The binder covers a patch of its target where a loop bearing a tryptophan runs beside alanine-rich helical surfaces and short strands. The target is a 4Fe-4S ferredoxin iron-sulfur binding domain protein from Bacillota, and the binder is a three-helix minibinder of 77 residues.

Target sequence: MTAEKKTYKFDYVINAADCWACAACEMECADNSVYVDDNANYAINSNSCVRCGKCFRACPVGAIARVKK

Starting binder: SPRRKRYELLRKIREMVKEMARMFKEVRERGSREDVDEIFAFINRIRRERPSLEERLEIFEELREKIERILERIRAQ

In silico complex, binder last:
């Protein structure tokens, strides 16, 4: 039996238009939830993200937002 | 150690990007479309090439010099 998935009230989302591609969020993420998508944009996998906030705090330009679901 | 060097590189990159983003706000407000496009070209190059942190730092250092020259021109007007 697989572990139950935690549900969250928000997602962290990287705004690609604001992102400078510094990689800080990727390097801070302990859950490997930051990836580079098919358009070469940094993105966050909301299924694996535990919403710790490290990426949000690490971003030097504020490109990461909390988005309510 | 290699781990310490990677964190030091990342810290320098983060600080440089923060500084450049502040300067870029003035470029967006007072600069030409060509100035803005040139800066985005550097960022898009990093996105496509996915360089190492060391290479990324080199590209950002080049970009910072470019932004500084653009700002010098703008402020001298």
């Amino acid at each position: 039996m697989t572990a139950e998935k935690k549900t969250y009230k928000f997602d962290y989302v990287i705004n690609a238009a604001d992102c400078w591609a510094c990689a800080a969020c990727e390097m801070e993420c302990a859950d490997n939830s930051v990836y580079v998508d098919d358009n070469a944009n940094y993105a966050i996998n909301s299924n694996s993200c535990v919403r710790c906030g490290k990426c949000f705090r690490a971003c030097p330009v504020g490109a990461i937002a909390r988005v309510k679901k | 150690s290699p781990r310490r060097k990677r964190y030091e590189l990342l810290r320098k990159i983060r600080e440089m990007v923060k500084e450049m983003a502040r300067m870029f706000k003035e470029v967006r407000e007072r600069g030409s479309r060509e100035d803005v496009d040139e800066i985005f070209a550097f960022i898009n190059r990093i996105r496509r090439e996915r360089p190492s942190l060391e290479e990324r730092l080199e590209i950002f250092e080049e970009l910072r010099e470019k932004i500084e020259r653009i700002l010098e021109r703008i402020r001298a007007q």

Nothing here is measured: the structures and the effects of mutations are all computed predictions.

At the start, binder V17, M20, A21, F24, I43, F60, L63 and I67 gather around target W20. Binder L10 and R14 lie against target A24, while binder R14, R47 and R56 hydrogen-bond to the target's backbone. Each candidate is built from, and compared with, the best design so far, called the template.

Problem: True or false: with E8→A, R47→K and E72→A, the binder is predicted to bind less well than the starting template.

Solution: False; predicted binding improves. Binder R47 hydrogen-bonds to the backbone of target A16 and C19. Lysine gives up the C19 bond but adds one to target N41 and rests against target A21. Binder positions 8 and 72 make no lasting contact, so the lysine's fit is a plausible cause, though it is not tested alone. All three mutations enter the template.

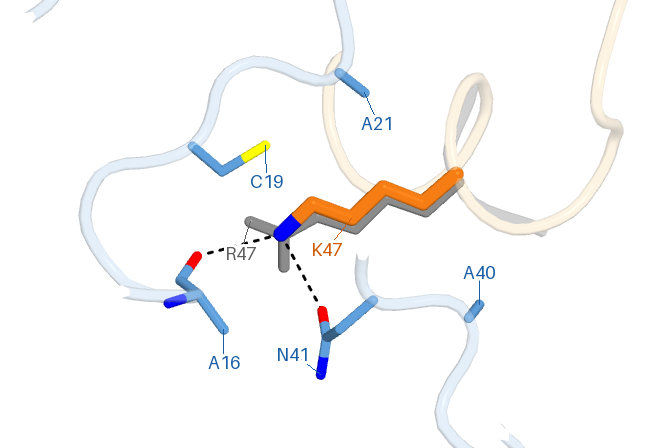
R47→K near target A16, C19 and N41, with the old side chain gray, the new one orange and target residues blue. The close-ups each come from a single predicted structure, whose polar contacts are dashed; some don't hold up in repeat predictions, and the text doesn't count them.

Problem: What is the expected affinity change for R14→I with M20→N?

Solution: A large decrease, so the template stays. Isoleucine at binder 14 touches target A24 and P60 but cannot make arginine's hydrogen bond to the backbone of target A58. Binder N20 still meets target W20, now with a polar amide that may be costly to bury. This candidate alone cannot separate the two effects.

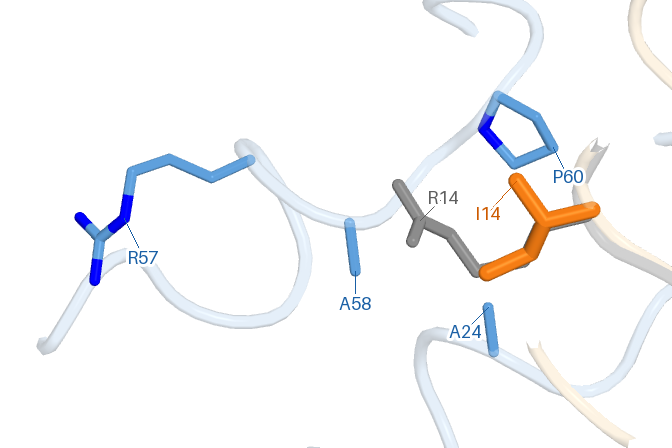
R14→I beside target A24, A58 and P60.

Problem: Suppose we might order the candidate with L9→I and A21→H. Is it predicted to bind better or worse than the template?

Solution: Better; modelled binding improves. In the template, binder A21 touches only target W20, whereas histidine reaches target V61 as well. Its ring probably covers this nonpolar spot more fully, although binder I9, off the interface, could contribute indirectly. Both mutations are carried forward.

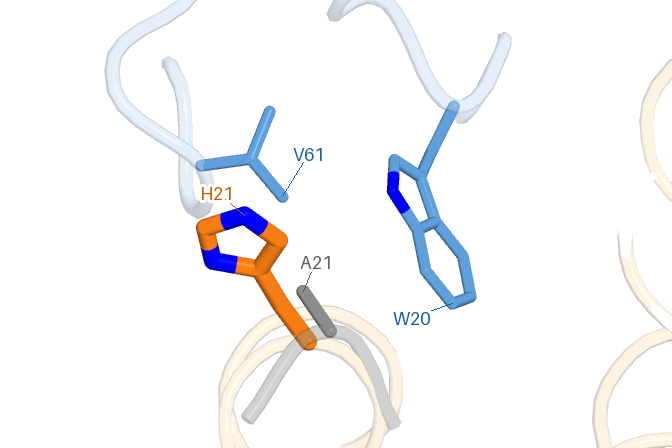
Binder A21→H beside target W20 and V61.

Problem: Are Y7→R, I13→V and R14→M together expected to enhance or reduce affinity?

Solution: Neither, and the template is retained. Binder R7 forms a salt bridge with target E28, which tyrosine only grazes, and binder V13 maintains the contact with target C22. Binder M14 stays against target A24 and A58 without the backbone hydrogen bond. Gain and loss may cancel, or each may matter little.

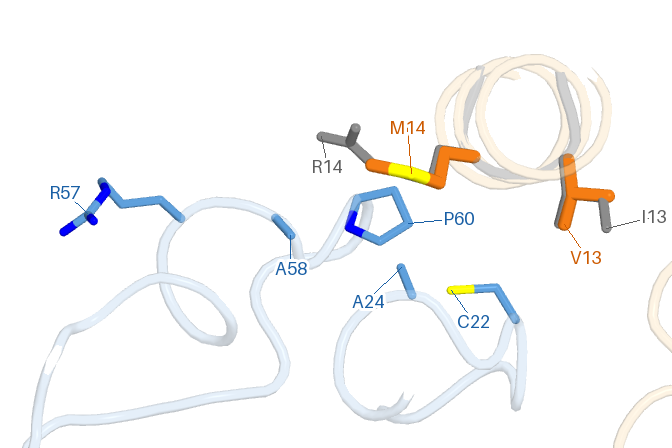
R14→M and I13→V near target C22, A24 and A58.

Problem: True or false: with R14→I, K18→E and F40→W, predicted binding falls below the template's.

Solution: False; it is about the same, and nothing is adopted. Binder I14 again lacks the bond to target A58, and binder position 18 still only brushes target P60. Binder W40 newly reaches target D18 and W20. Unless these companions compensate, R14→I is tolerable, which casts suspicion on M20→N in the earlier pair.

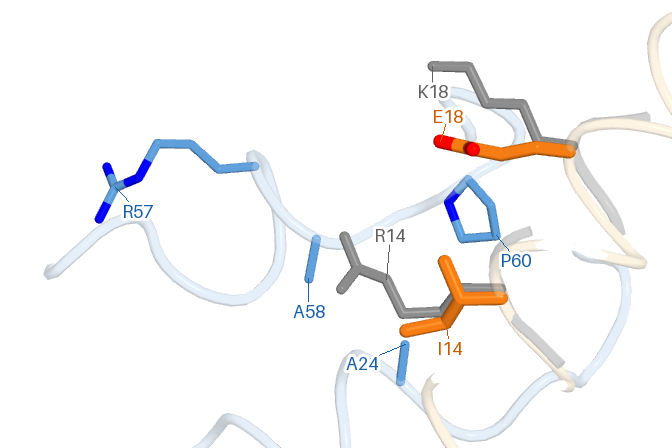
R14→I and K18→E near target A24, A58 and P60.

Problem: How is affinity expected to change with K18→R and F60→D?

Solution: It decreases. Binder F60 lies against target W20 and C22, and aspartate holds neither. Hydrogen bonds from binder K47 to target N41 and binder R56 to target Y42 also disappear. New backbone bonds and binder R18's contact with target P60 do not make up the difference, perhaps because a small, charged side chain suits this nonpolar site poorly.

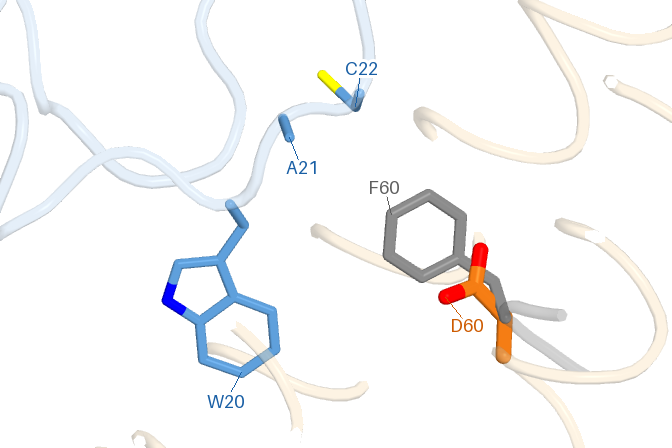
F60→D beside target W20, A21 and C22.

Problem: If we order the candidate with I46→L and F60→L, should we expect better or worse binding than the template's?

Solution: Worse; predicted binding drops. Binder L46 only skims target A21, where isoleucine sits snugly. Binder L60 loses hold of target W20 and C22, and binder R56 loses its bond to target Y42. Both replacements are hydrophobic, which suggests that shape and reach matter too.

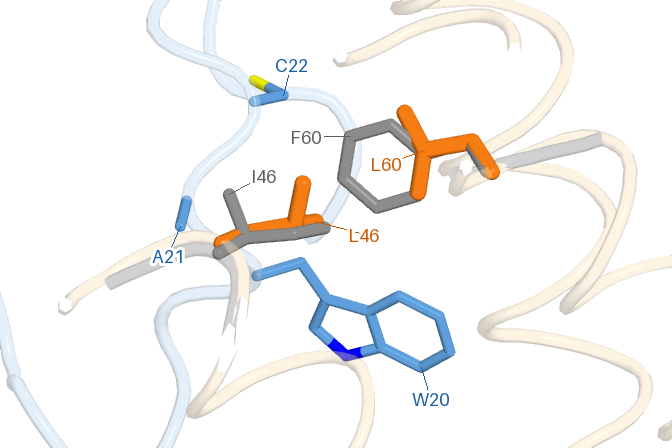
F60→L and I46→L near target W20, A21 and C22.

Problem: Is F40→W with F42→Y expected to be affinity-enhancing or affinity-reducing?

Solution: Neither, so neither mutation is kept. Binder W40 gains contact with target D18 and W20, and binder I39 joins it against that tryptophan, while binder position 42 remains uninvolved. The added contacts bring no evident benefit.

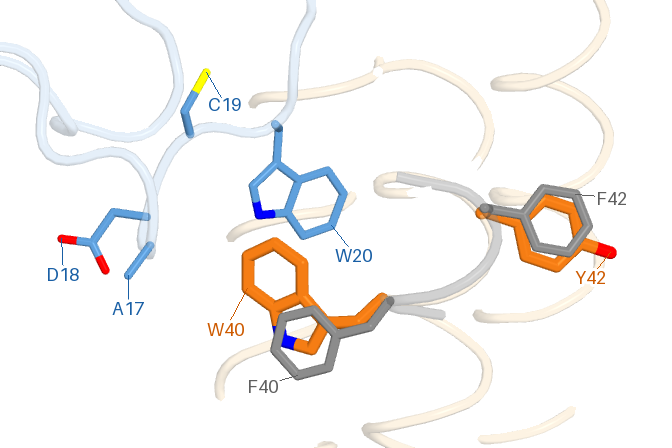
F40→W and F42→Y with target D18 and W20.

Problem: True or false: with L10→F, F24→R and L63→F, the binder is modelled to bind less well than the template.

Solution: True, and by a wide margin. Binder F10 adds target A23 to leucine's contacts. Binder R24 and F63 still touch target W20, but binder F60 loses it, and binder R56 slips off target C22. A charge and extra bulk may distort the pocket around the tryptophan, though no single mutation can be blamed.

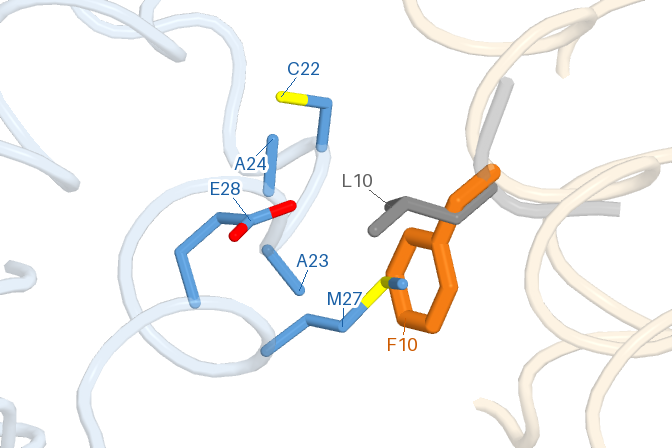
L10→F beside target A23, A24 and M27.

Problem: What affinity change is expected from F24→Y, L53→T and F60→M?

Solution: None to speak of, and the template stands. Binder Y24 keeps an aromatic ring against target W20. Binder T53 gives up target M27, and binder M60 only brushes target W20, A21 and C22. Flexible methionine may fill phenylalanine's space adequately, but the thinner contacts do not explain the unchanged outcome.

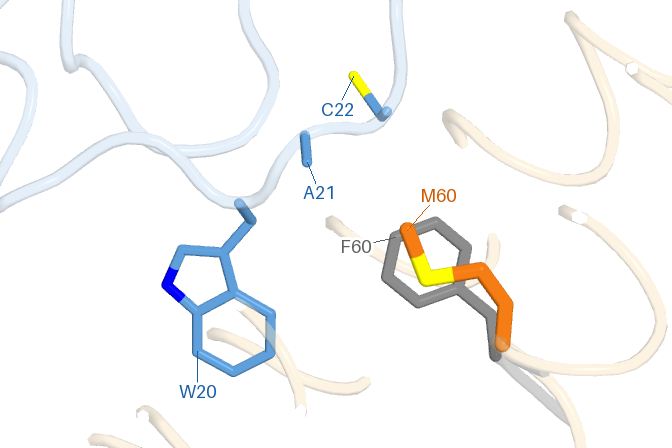
F60→M near target W20, A21 and C22.

Problem: We are weighing an order for F40→W with E58→R. Is predicted binding better or worse than the template's?

Solution: Neither; it is about the same. Binder W40 again reaches target D18 and W20, while binder position 58 has no stable contact with either charge. F40→W has now appeared in three neutral combinations, so it seems tolerated but dispensable. The template is unchanged.

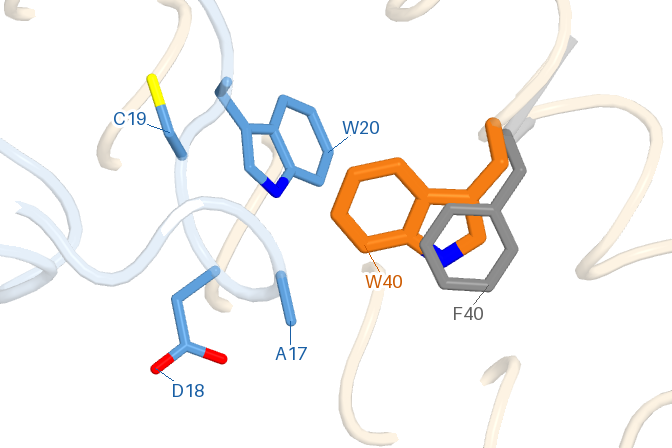
F40→W beside target D18 and W20.

Problem: Should we expect I43→E, K47→E and R50→I to enhance or reduce affinity?

Solution: To reduce it greatly. In the template, binder I43 touches target W20, binder K47 bonds to target A16 and N41, and binder R50 leans on target V36. The candidate cannot be placed reliably on the target, so its contacts are unknown. Plausibly, glutamate is unwelcome beside the tryptophan and cannot replace lysine as a hydrogen-bond donor.

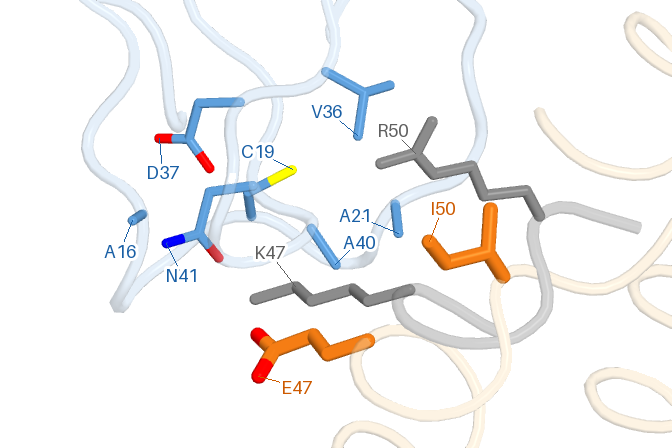
K47→E and R50→I with target A16, V36 and N41.

Problem: True or false: with M20→L and K47→Q, the binder no longer matches the template's predicted affinity.

Solution: True; it falls far short. Binder L20 maintains contact with target W20. Binder Q47 still rests on target A21 and A40, but the hydrogen bonds to target A16 and N41 vanish. That site may need a long, positively charged donor, though the leucine could share responsibility.

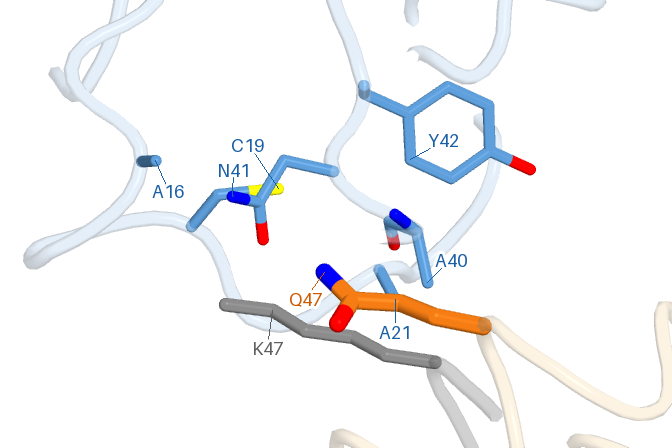
K47→Q near target A16, A21, A40 and N41.

Problem: What is the expected effect on affinity of R14→P with F24→W?

Solution: A large decrease. Binder P14 touches target A24 and M27 but leaves target A58, and proline probably disturbs the first helix. Binder W24 remains against target W20, where its larger ring may crowd the pocket. Farther away, binder K47 loses its bond to target N41.

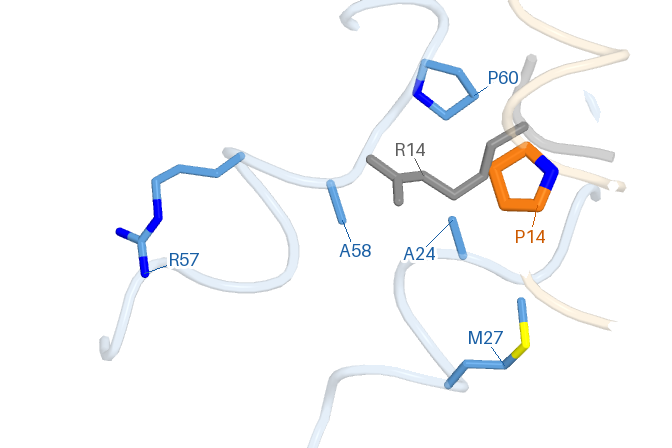
R14→P near target A24, M27 and A58.

Problem: Before ordering the candidate with I43→M and F60→W, do we predict better or worse binding than the template's?

Solution: Far worse. Binder M43 still meets target W20, but binder W60 exchanges target W20 and C22 for target A21. Binder L63 also loses target W20, and binder K47 its bond to target N41. The altered shapes appear to upset the pocket's fit.

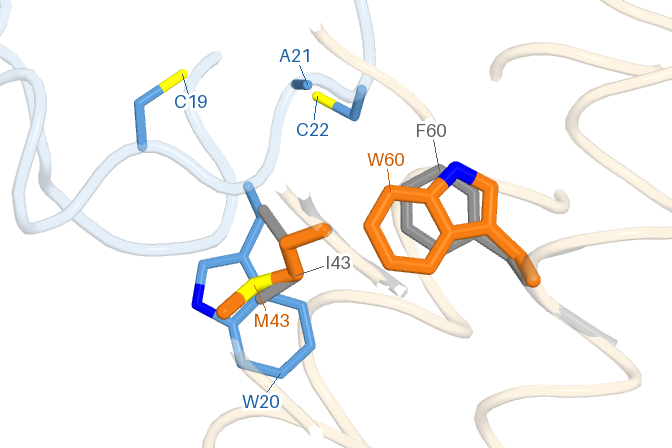
F60→W and I43→M beside target W20, A21 and C22.

Problem: Is M20→N with H21→E expected to raise or lower affinity?

Solution: To lower it. Both binder positions still touch target W20, and binder E21 keeps target V61, so lost contacts are no explanation. An amide and a carboxylate probably suit this nonpolar surface poorly. Both candidates containing M20→N fare worse, although neither isolates it.

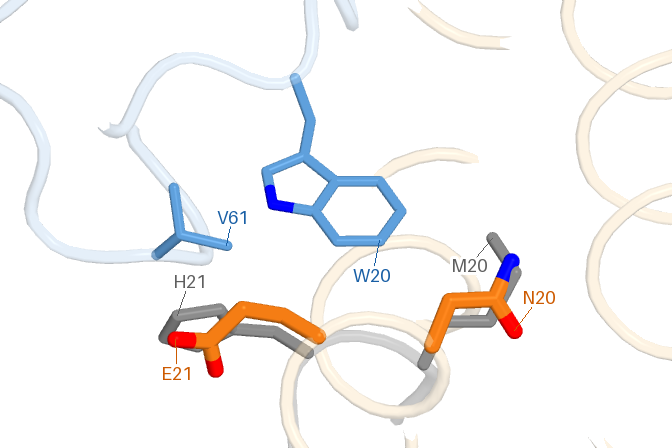
H21→E and M20→N beside target W20 and V61.

Problem: True or false: with R14→D and F60→W, predicted binding is weaker than the template's.

Solution: True, much weaker. Short binder D14 only grazes target A58 and P60, losing arginine's hydrogen bond and its contact with target A24. Binder W60 touches target A21 and C22 but again misses target W20. Either loss could account for the drop.

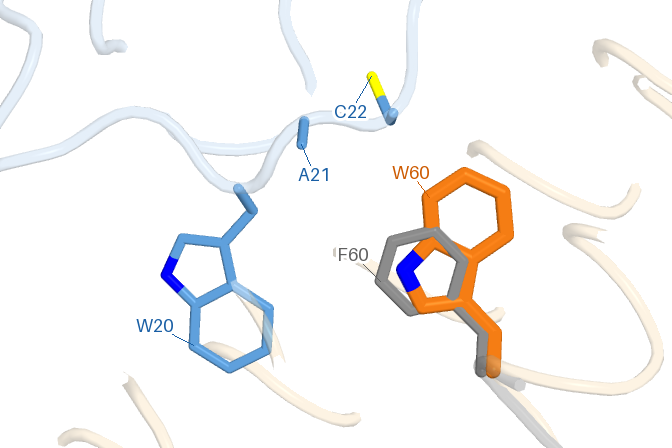
F60→W near target W20, A21 and C22.

The best design overall is the third candidate, which carries E8→A, L9→I, A21→H, R47→K and E72→A. It is predicted to bind far better than the starting design, with a confidently modelled interface.

Final binder: SPRRKRYAILRKIREMVKEMHRMFKEVRERGSREDVDEIFAFINRIKRERPSLEERLEIFEELREKIERILARIRAQ

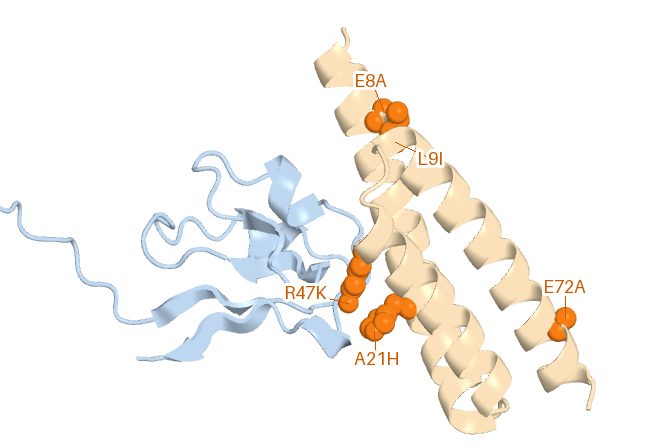
The whole final complex, with the target pale blue, the binder pale orange and side chains that differ from the start as orange spheres.

What does this target want from a binder? Since the mutations come in groups, lessons about single positions are inferences. The predictions favor a close-fitting, largely nonpolar pocket around target W20, built from binder V17, M20, H21, F24, I43, F60 and L63, with the histidine also reaching target V61. Tyrosine appears acceptable at binder 24 and methionine at 60, whereas every candidate with aspartate, leucine or tryptophan at 60 fares worse.

Beside that pocket, they favor long, positively charged hydrogen-bond donors: binder K47 for target N41 and the A16 backbone, and binder R56 for target Y42 and the A21 backbone. Binder L10, I13 and I46 supply nonpolar packing, and binder 14 seems to accept methionine or isoleucine as well as arginine. The predictions argue against proline or aspartate at binder 14, glutamine or glutamate at binder 47, and charges, small polar groups or oversized rings within the pocket that holds target W20.